Designing a minibinder against SlmA

The binder covers a mostly helical surface of nucleoid occlusion factor SlmA from Clostridium magnum, where hydrophobic side chains lie beside an acidic rim. Every structure and outcome here is a computer prediction, untested in the laboratory.

Target sequence: MPNKTFLNLSKERQEEIIEICVEEFSTHDYDSASLNRIIEKLGIAKGSFYRYFDNKTDLYEFLVDYVLDKKINYIKDFYEYDSGKCDMDIPRKIVYRLIEFDFIYFNYSSFILSFMNNKNLNECEIRKGKPAHCIIVDLQNKGLIRKDIDIDLIEFRLFRNLVLLRDFIIRKLNMSTEELSQGETTYRKYEKPISVIVEQYCDMLANGLKTK

Starting binder, with two helices: MDLFLILVLLFLIQYFGFFYSYWKEKADDADDDDDEKKEYYKEKAEKYKNAAEDIYKIITKLMK

Folding the sequences together gives this model.
Amino acid sequence: MPNKTFLNLSKERQEEIIEICVEEFSTHDYDSASLNRIIEKLGIAKGSFYRYFDNKTDLYEFLVDYVLDKKINYIKDFYEYDSGKCDMDIPRKIVYRLIEFDFIYFNYSSFILSFMNNKNLNECEIRKGKPAHCIIVDLQNKGLIRKDIDIDLIEFRLFRNLVLLRDFIIRKLNMSTEELSQGETTYRKYEKPISVIVEQYCDMLANGLKTK
Amino acid sequence: MDLFLILVLLFLIQYFGFFYSYWKEKADDADDDDDEKKEYYKEKAEKYKNAAEDIYKIITKLMK
Repeated sequence: MPNKTFLNLSKERQEEIIEICVEEFSTHDYDSASLNRIIEKLGIAKGSFYRYFDNKTDLYEFLVDYVLDKKINYIKDFYEYDSGKCDMDIPRKIVYRLIEFDFIYFNYSSFILSFMNNKNLNECEIRKGKPAHCIIVDLQNKGLIRKDIDIDLIEFRLFRNLVLLRDFIIRKLNMSTEELSQGETTYRKYEKPISVIVEQYCDMLANGLKTK
Repeated sequence: MDLFLILVLLFLIQYFGFFYSYWKEKADDADDDDDEKKEYYKEKAEKYKNAAEDIYKIITKLMK
């Protein structure tokens, strides 16, 4: 938990601190991440930092919640409010918003990927007793999804493909780390070729690989 | 019913479910003597569980 001293800072100062902390945990695994490097980059006394967060664990847990909440809210607004003004259908817009977030907030998306790799959770834990399994069974019973494919494999394919789509795009378009650190500026520069890849991904998910 | 929409929403359930699992494990592993920290972790777990349940409700409506 963050201390009251941190929560009383201006939102601009909180964001500045969060960005420096996120960068450390996105470029180093949890064990290698250094509070001393963060404190140095902030240009503050060590005692001042410990008035914000008691320890590295409290900082990391706050960052996890902050970054995940930011991404959820980024994609949630569309499907709650836009009843007819969208130029593309709802599922395409959700995928576009996921990828848009991943480039505009590149350090936050890198933090999420680092978090997912460091947590050492596998897909089996995610799927046990989850609503996704039950929904797939119901879709199979309605004849909308074939019954001859392992449900765990269906869930694995859905999850892996979309989680890794950002890094596929980065490699395909040969985007540099320096460019990616510019966030929205770089996203706007590459928006057209990114949208081509995202549209092909959506078409593939919707219609499969079979020729028309 | 739009299967493409349901598949995208299934991804979101898995995605939020992964975050729920992190906070649930923290809550389960927290020292029983540290009620404040255990409650904090339970609150975060409930937040991400509710996010996944909101998606589930949307899918249930679409399937009807």

Each step mutates the incumbent, the best design so far. Residues belong to the binder unless marked as the target's.

Problem. How would binding shift with V8→T, F18→L, Y20→E and Y56→M? In the first helix, V8 touches target P91, I94 and V95, F18 covers target F115, M116, L121 and I126, and Y20 has no steady partner. In the second, Y56 meets target I135.

Solution. It would probably not shift, so the incumbent stays. T8 loses target V95, L18 touches target L121 and E125, M56 moves to target P131, and E20 remains free. These positions seem to tolerate some trimming.

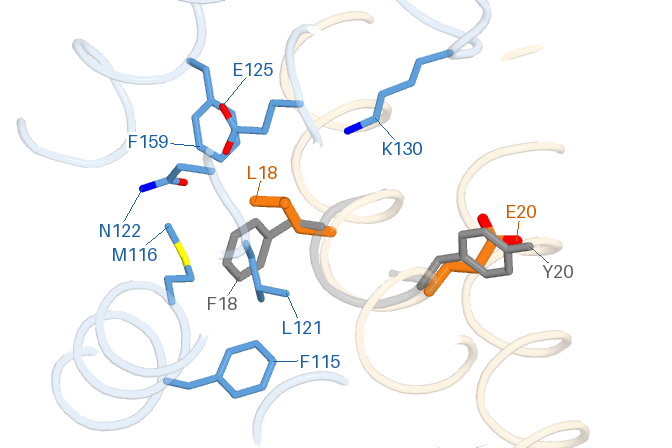
F18→L and Y20→E near target F115, M116 and L121, with old side chains gray, new ones orange and target residues blue. These views use one predicted model apiece and draw its polar contacts as dashes; a bond that most other predictions lack is treated as absent in the text.

Problem. Were the second helix to carry I59→A and M63→I, how would the binder fare? I59 rests on target I135, and M63 on target D138, L139 and K142.

Solution. Likely better, and both mutations carry forward. A59 still touches target I135, which I63 adds to methionine's former partners. The small alanine may make room for the branched isoleucine.

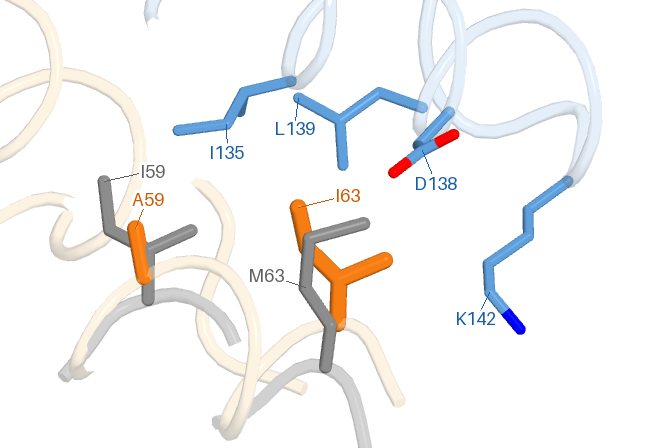
M63→I and I59→A beside target I135, D138, L139 and K142.

Problem. True or false: Y15→S, K37→D, Y40→W and Y41→E would together outperform the incumbent. Y15 hydrogen-bonds to target K71 and contacts target M116, F159 and V163. K37 pairs with target D58, Y40 touches target M1 and P2, and Y41 hydrogen-bonds to target E61.

Solution. False, they are predicted to underperform badly. S15 has no steady contact, W40 keeps only target M1, and D37 and E41 face the target's acids. Lost packing and repulsion probably both contribute.

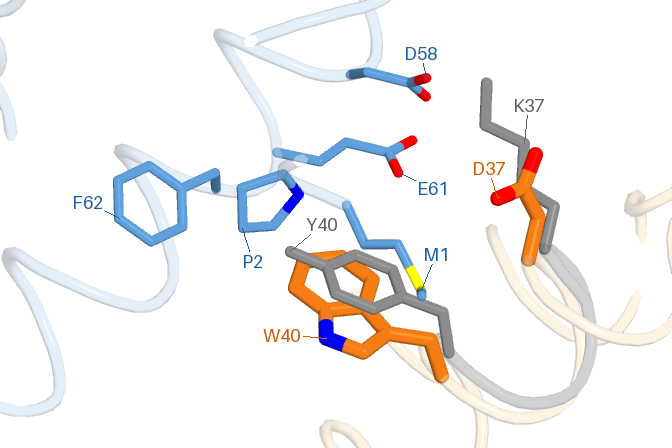
Y40→W and K37→D near target M1, P2, D58 and E61.

Problem. Describe how a variant with M1→V, F4→Q, Y15→I and K47→H binds. M1 touches target L144, and F4 nestles among target P91, R92, C202, L205 and A206. Y15 spans target K71 to V163, while K47 pairs with target D65 and D69.

Solution. It is modelled to bind far more weakly, in a shifted pose. V1 loses contact, Q4 keeps only target L205, I15 holds target M116 and F159, and H47 hydrogen-bonds to target D69. Removing two well-packed rings is a plausible cause.

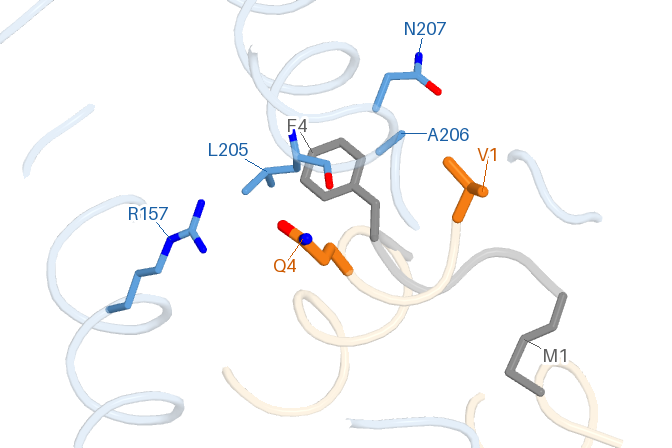
F4→Q and M1→V near target L205 and A206, with the old binder overlaid on the new pose.

Problem. Assess whether Y15→D with K47→R gains or loses affinity. Y15 combines hydrophobic packing with its bond to target K71, and K47 forms salt bridges to target D65 and D69.

Solution. It likely loses affinity. R47 preserves those bridges and D15 forms one with target K71, but the ring's packing disappears and the pose moves. A charge pair apparently cannot replace that hydrophobic surface.

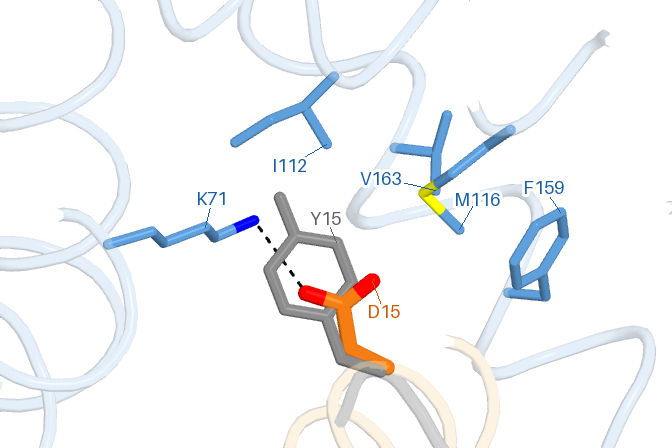
Y15→D among target K71, M116, F159 and V163.

Problem. How would binding shift with G17→A and Y40→M? G17 has no steady target contact, and Y40 lies on target M1 and P2.

Solution. It would likely weaken greatly. A17 reaches target I126, while M40 lets go of target P2. These small contact changes do not explain so large a drop.

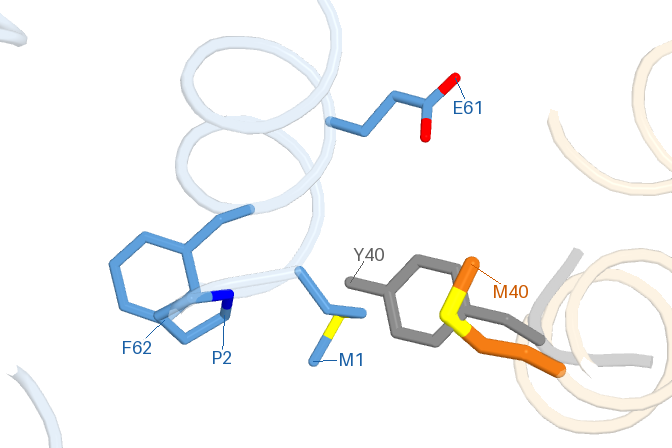
Y40→M near target M1, P2, E61 and F62.

Problem. Were the binder to carry K44→D and Y48→Q, how would it fare? K44 forms a salt bridge with target D65. Y48 hydrogen-bonds to that residue and leans on target L68 and I72.

Solution. Likely far worse. D44 sets acid against acid, and Q48 loses the hydrogen bonding and only grazes target L68 and I72. Either could undermine the grip on this helix.

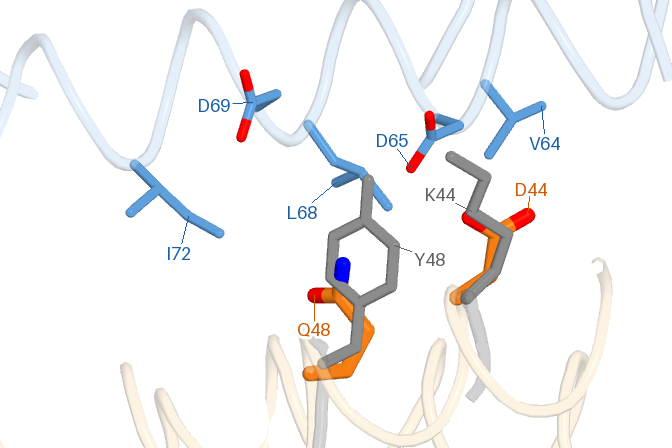
Y48→Q and K44→D beside target D65, L68 and I72.

Problem. True or false: V8→L, L10→I, A51→P and I63→Y would beat the incumbent. V8 touches target P91, I94 and V95, and L10 touches target A132, I135 and I136. A51 has no steady partner, and I63 spans target I135 to K142.

Solution. False, the prediction is worse. L8 keeps the same partners and I10 meets target I136 and L158, but Y63 leaves its patch and just brushes target P91. P51 remains free of the target, though proline may disrupt the second helix.

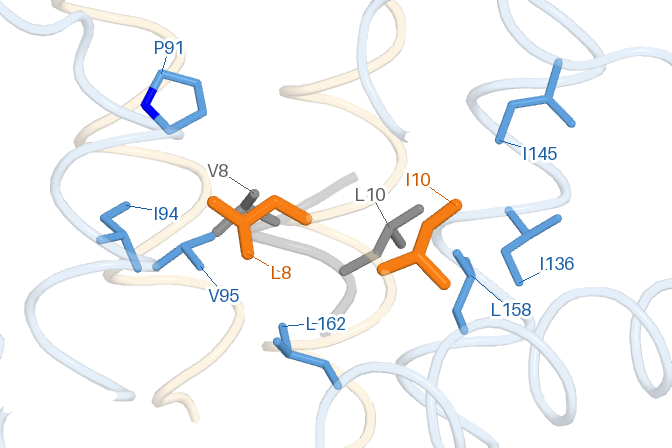
L10→I and V8→L near target P91, V95, I136 and L158.

Problem. Describe how a variant with L10→T and I13→V binds. Both original side chains touch target A132, and L10 also reaches target I135 and I136.

Solution. It is expected to bind much as the incumbent does, and is not kept. T10 trades target I135 for L158, and V13 adds target P131. Smaller branched side chains seem sufficient here.

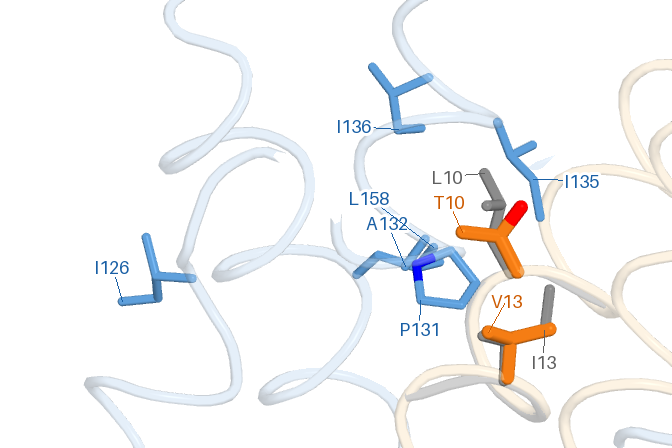
L10→T and I13→V near target P131, A132, I136 and L158.

Problem. Assess whether I6→T with F11→L gains or loses affinity. I6 touches target L139, and F11 sits among target L98, F159, L162 and V163.

Solution. It likely loses affinity. The pose shifts, T6 moves to target I145, and L11 retains only target L162. Leucine may be too small to fill the ring's place.

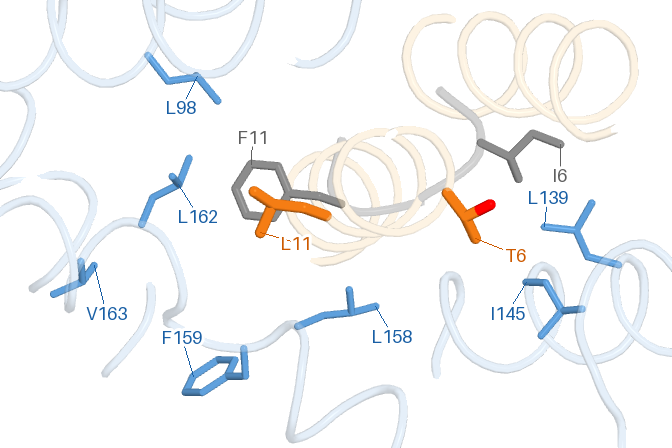
F11→L and I6→T near target L98, L139, F159 and L162.

Problem. How would binding shift with E25→Y, K26→M, K44→V and I63→E? E25 skims target N120 and L121, K26 and K44 pair with target E61 and D65 respectively, and I63 covers the patch around target L139.

Solution. It would likely weaken. Y25 finds no steady partner, both salt bridges vanish, and E63 leaves its patch, barely reaching target I90. Lost charge pairing and lost packing may share the blame.

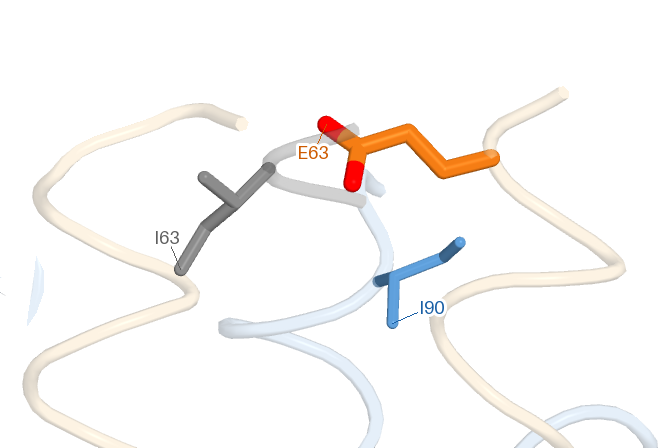
I63→E near target I90, with the old binder overlaid on the new pose.

Problem. Were the binder to carry F18→L and I55→R, how would it fare? F18 covers target F115, M116, L121 and C124, and I55 touches target Y79.

Solution. Likely on par, so the incumbent stands. L18 keeps only target M116, while R55 forms a salt bridge with target D77. That bridge may offset lost packing, or leucine may simply suffice, as the first step suggests.

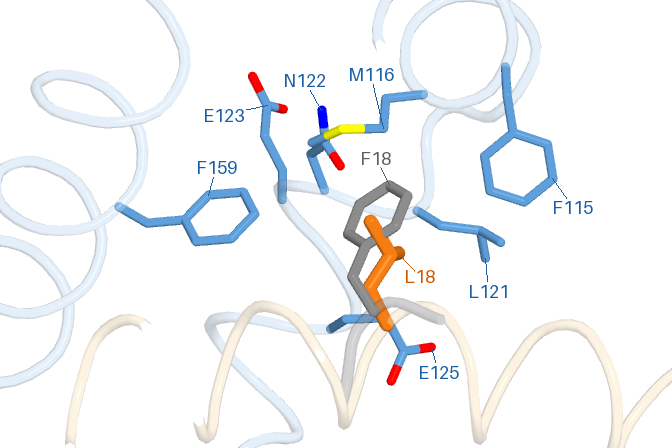
F18→L near target F115, M116 and L121.

Problem. True or false: I6→V, L12→F, K47→E and T60→I would outperform the incumbent. I6 touches target L139, L12 touches target Y79, K47 pairs with target D65 and D69, and T60 grazes target I135.

Solution. False, they are predicted to underperform. V6 and I60 change little, and F12 reaches target I72, I75, I94 and L98. However, E47 faces target D65, and Y15 loses packing on target K71 and V163, which may outweigh the new contacts.

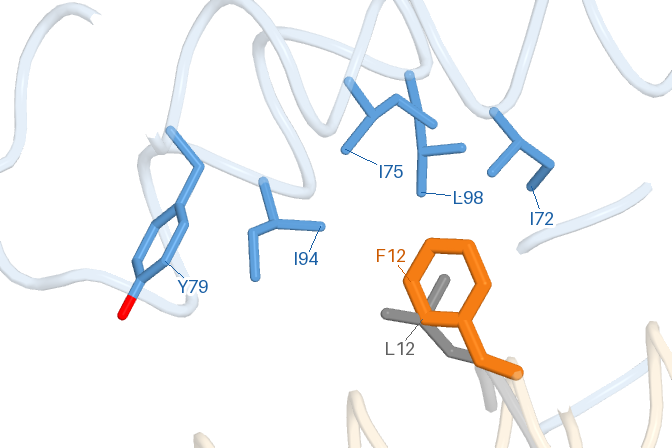
L12→F among target I72, I75, Y79, I94 and L98.

Problem. Describe how a variant with D2→G and F18→N binds. D2 skims target P91, and F18 covers the patch around target F115 and M116.

Solution. It is modelled to bind more weakly. G2 has no steady contact, and N18 holds only target L121, hydrogen-bonding to its backbone. Since leucine is tolerated, position 18 may need hydrophobicity more than a ring, though glycine could also loosen the helix.

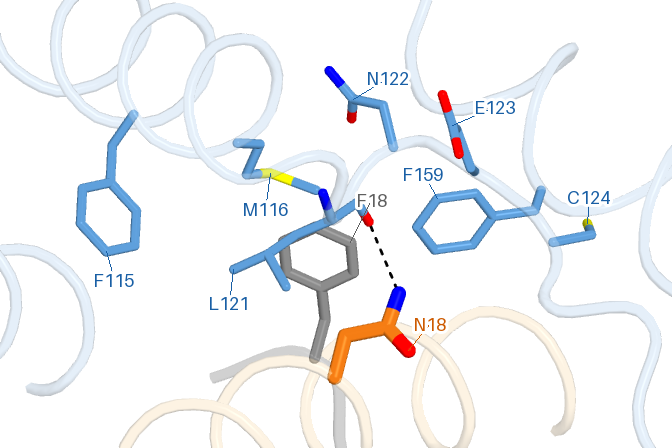
F18→N near target F115, M116 and L121.

Problem. Assess whether F16→L, W23→Y, Y40→W and Y48→W gain or lose affinity. F16 touches target I72, I75 and Y79, and W23 touches target E61, V64 and D65. Y40 lies on target M1 and P2, and Y48 bonds to target D65 beside L68 and I72.

Solution. They likely gain affinity, and all carry forward. L16 keeps target I72, and Y23 hydrogen-bonds to the backbone of target E61 and D65. W40 adds target E61 and F62, while W48 bonds to target D65 and rests on L68 and D69. Rings that both pack and donate hydrogen bonds seem to suit this rim, but no single mutation earns the credit: W40 also appears in a much weaker prediction.

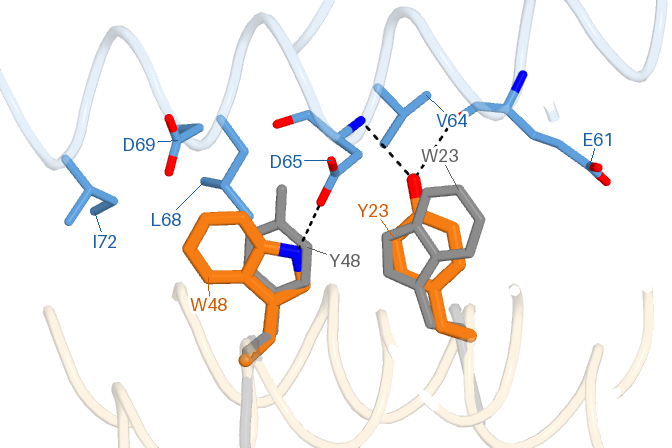
Y48→W and W23→Y along target E61, V64, D65, L68 and D69.

The best design overall, predicted to improve on the start, carries F16→L, W23→Y, Y40→W, Y48→W, I59→A and M63→I.

Final binder: MDLFLILVLLFLIQYLGFFYSYYKEKADDADDDDDEKKEWYKEKAEKWKNAAEDIYKIATKLIK

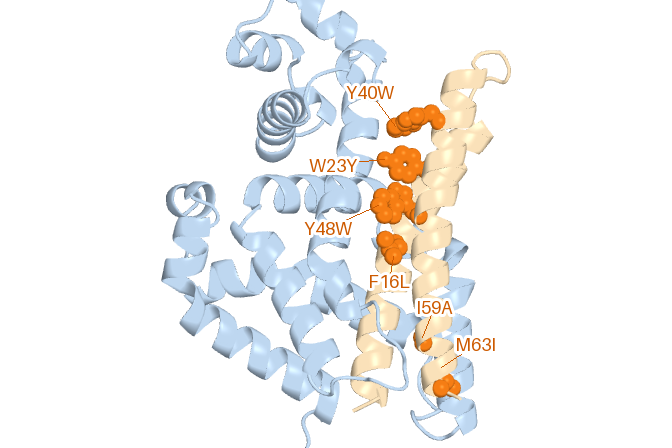
The final complex, with the target pale blue, the binder pale orange and the changed side chains as orange spheres.

What does this target want? Mutations come in groups, so each lesson is an inference. The predictions favor aromatic F4, F11 and Y15 on the hydrophobic surface, with Y15 also bonding to target K71. They favor a hydrophobic residue at 18, and isoleucine at 63 beside a small residue at 59. Along the acidic rim, they favor lysines at 26, 37, 44 and 47, with tyrosine or tryptophan at 23, 40, 41 and 48. Positions 8, 10 and 13 tolerate smaller side chains. The predictions disfavor removing the rings at 4, 11 and 15, or placing acids opposite target D58, E61 and D65.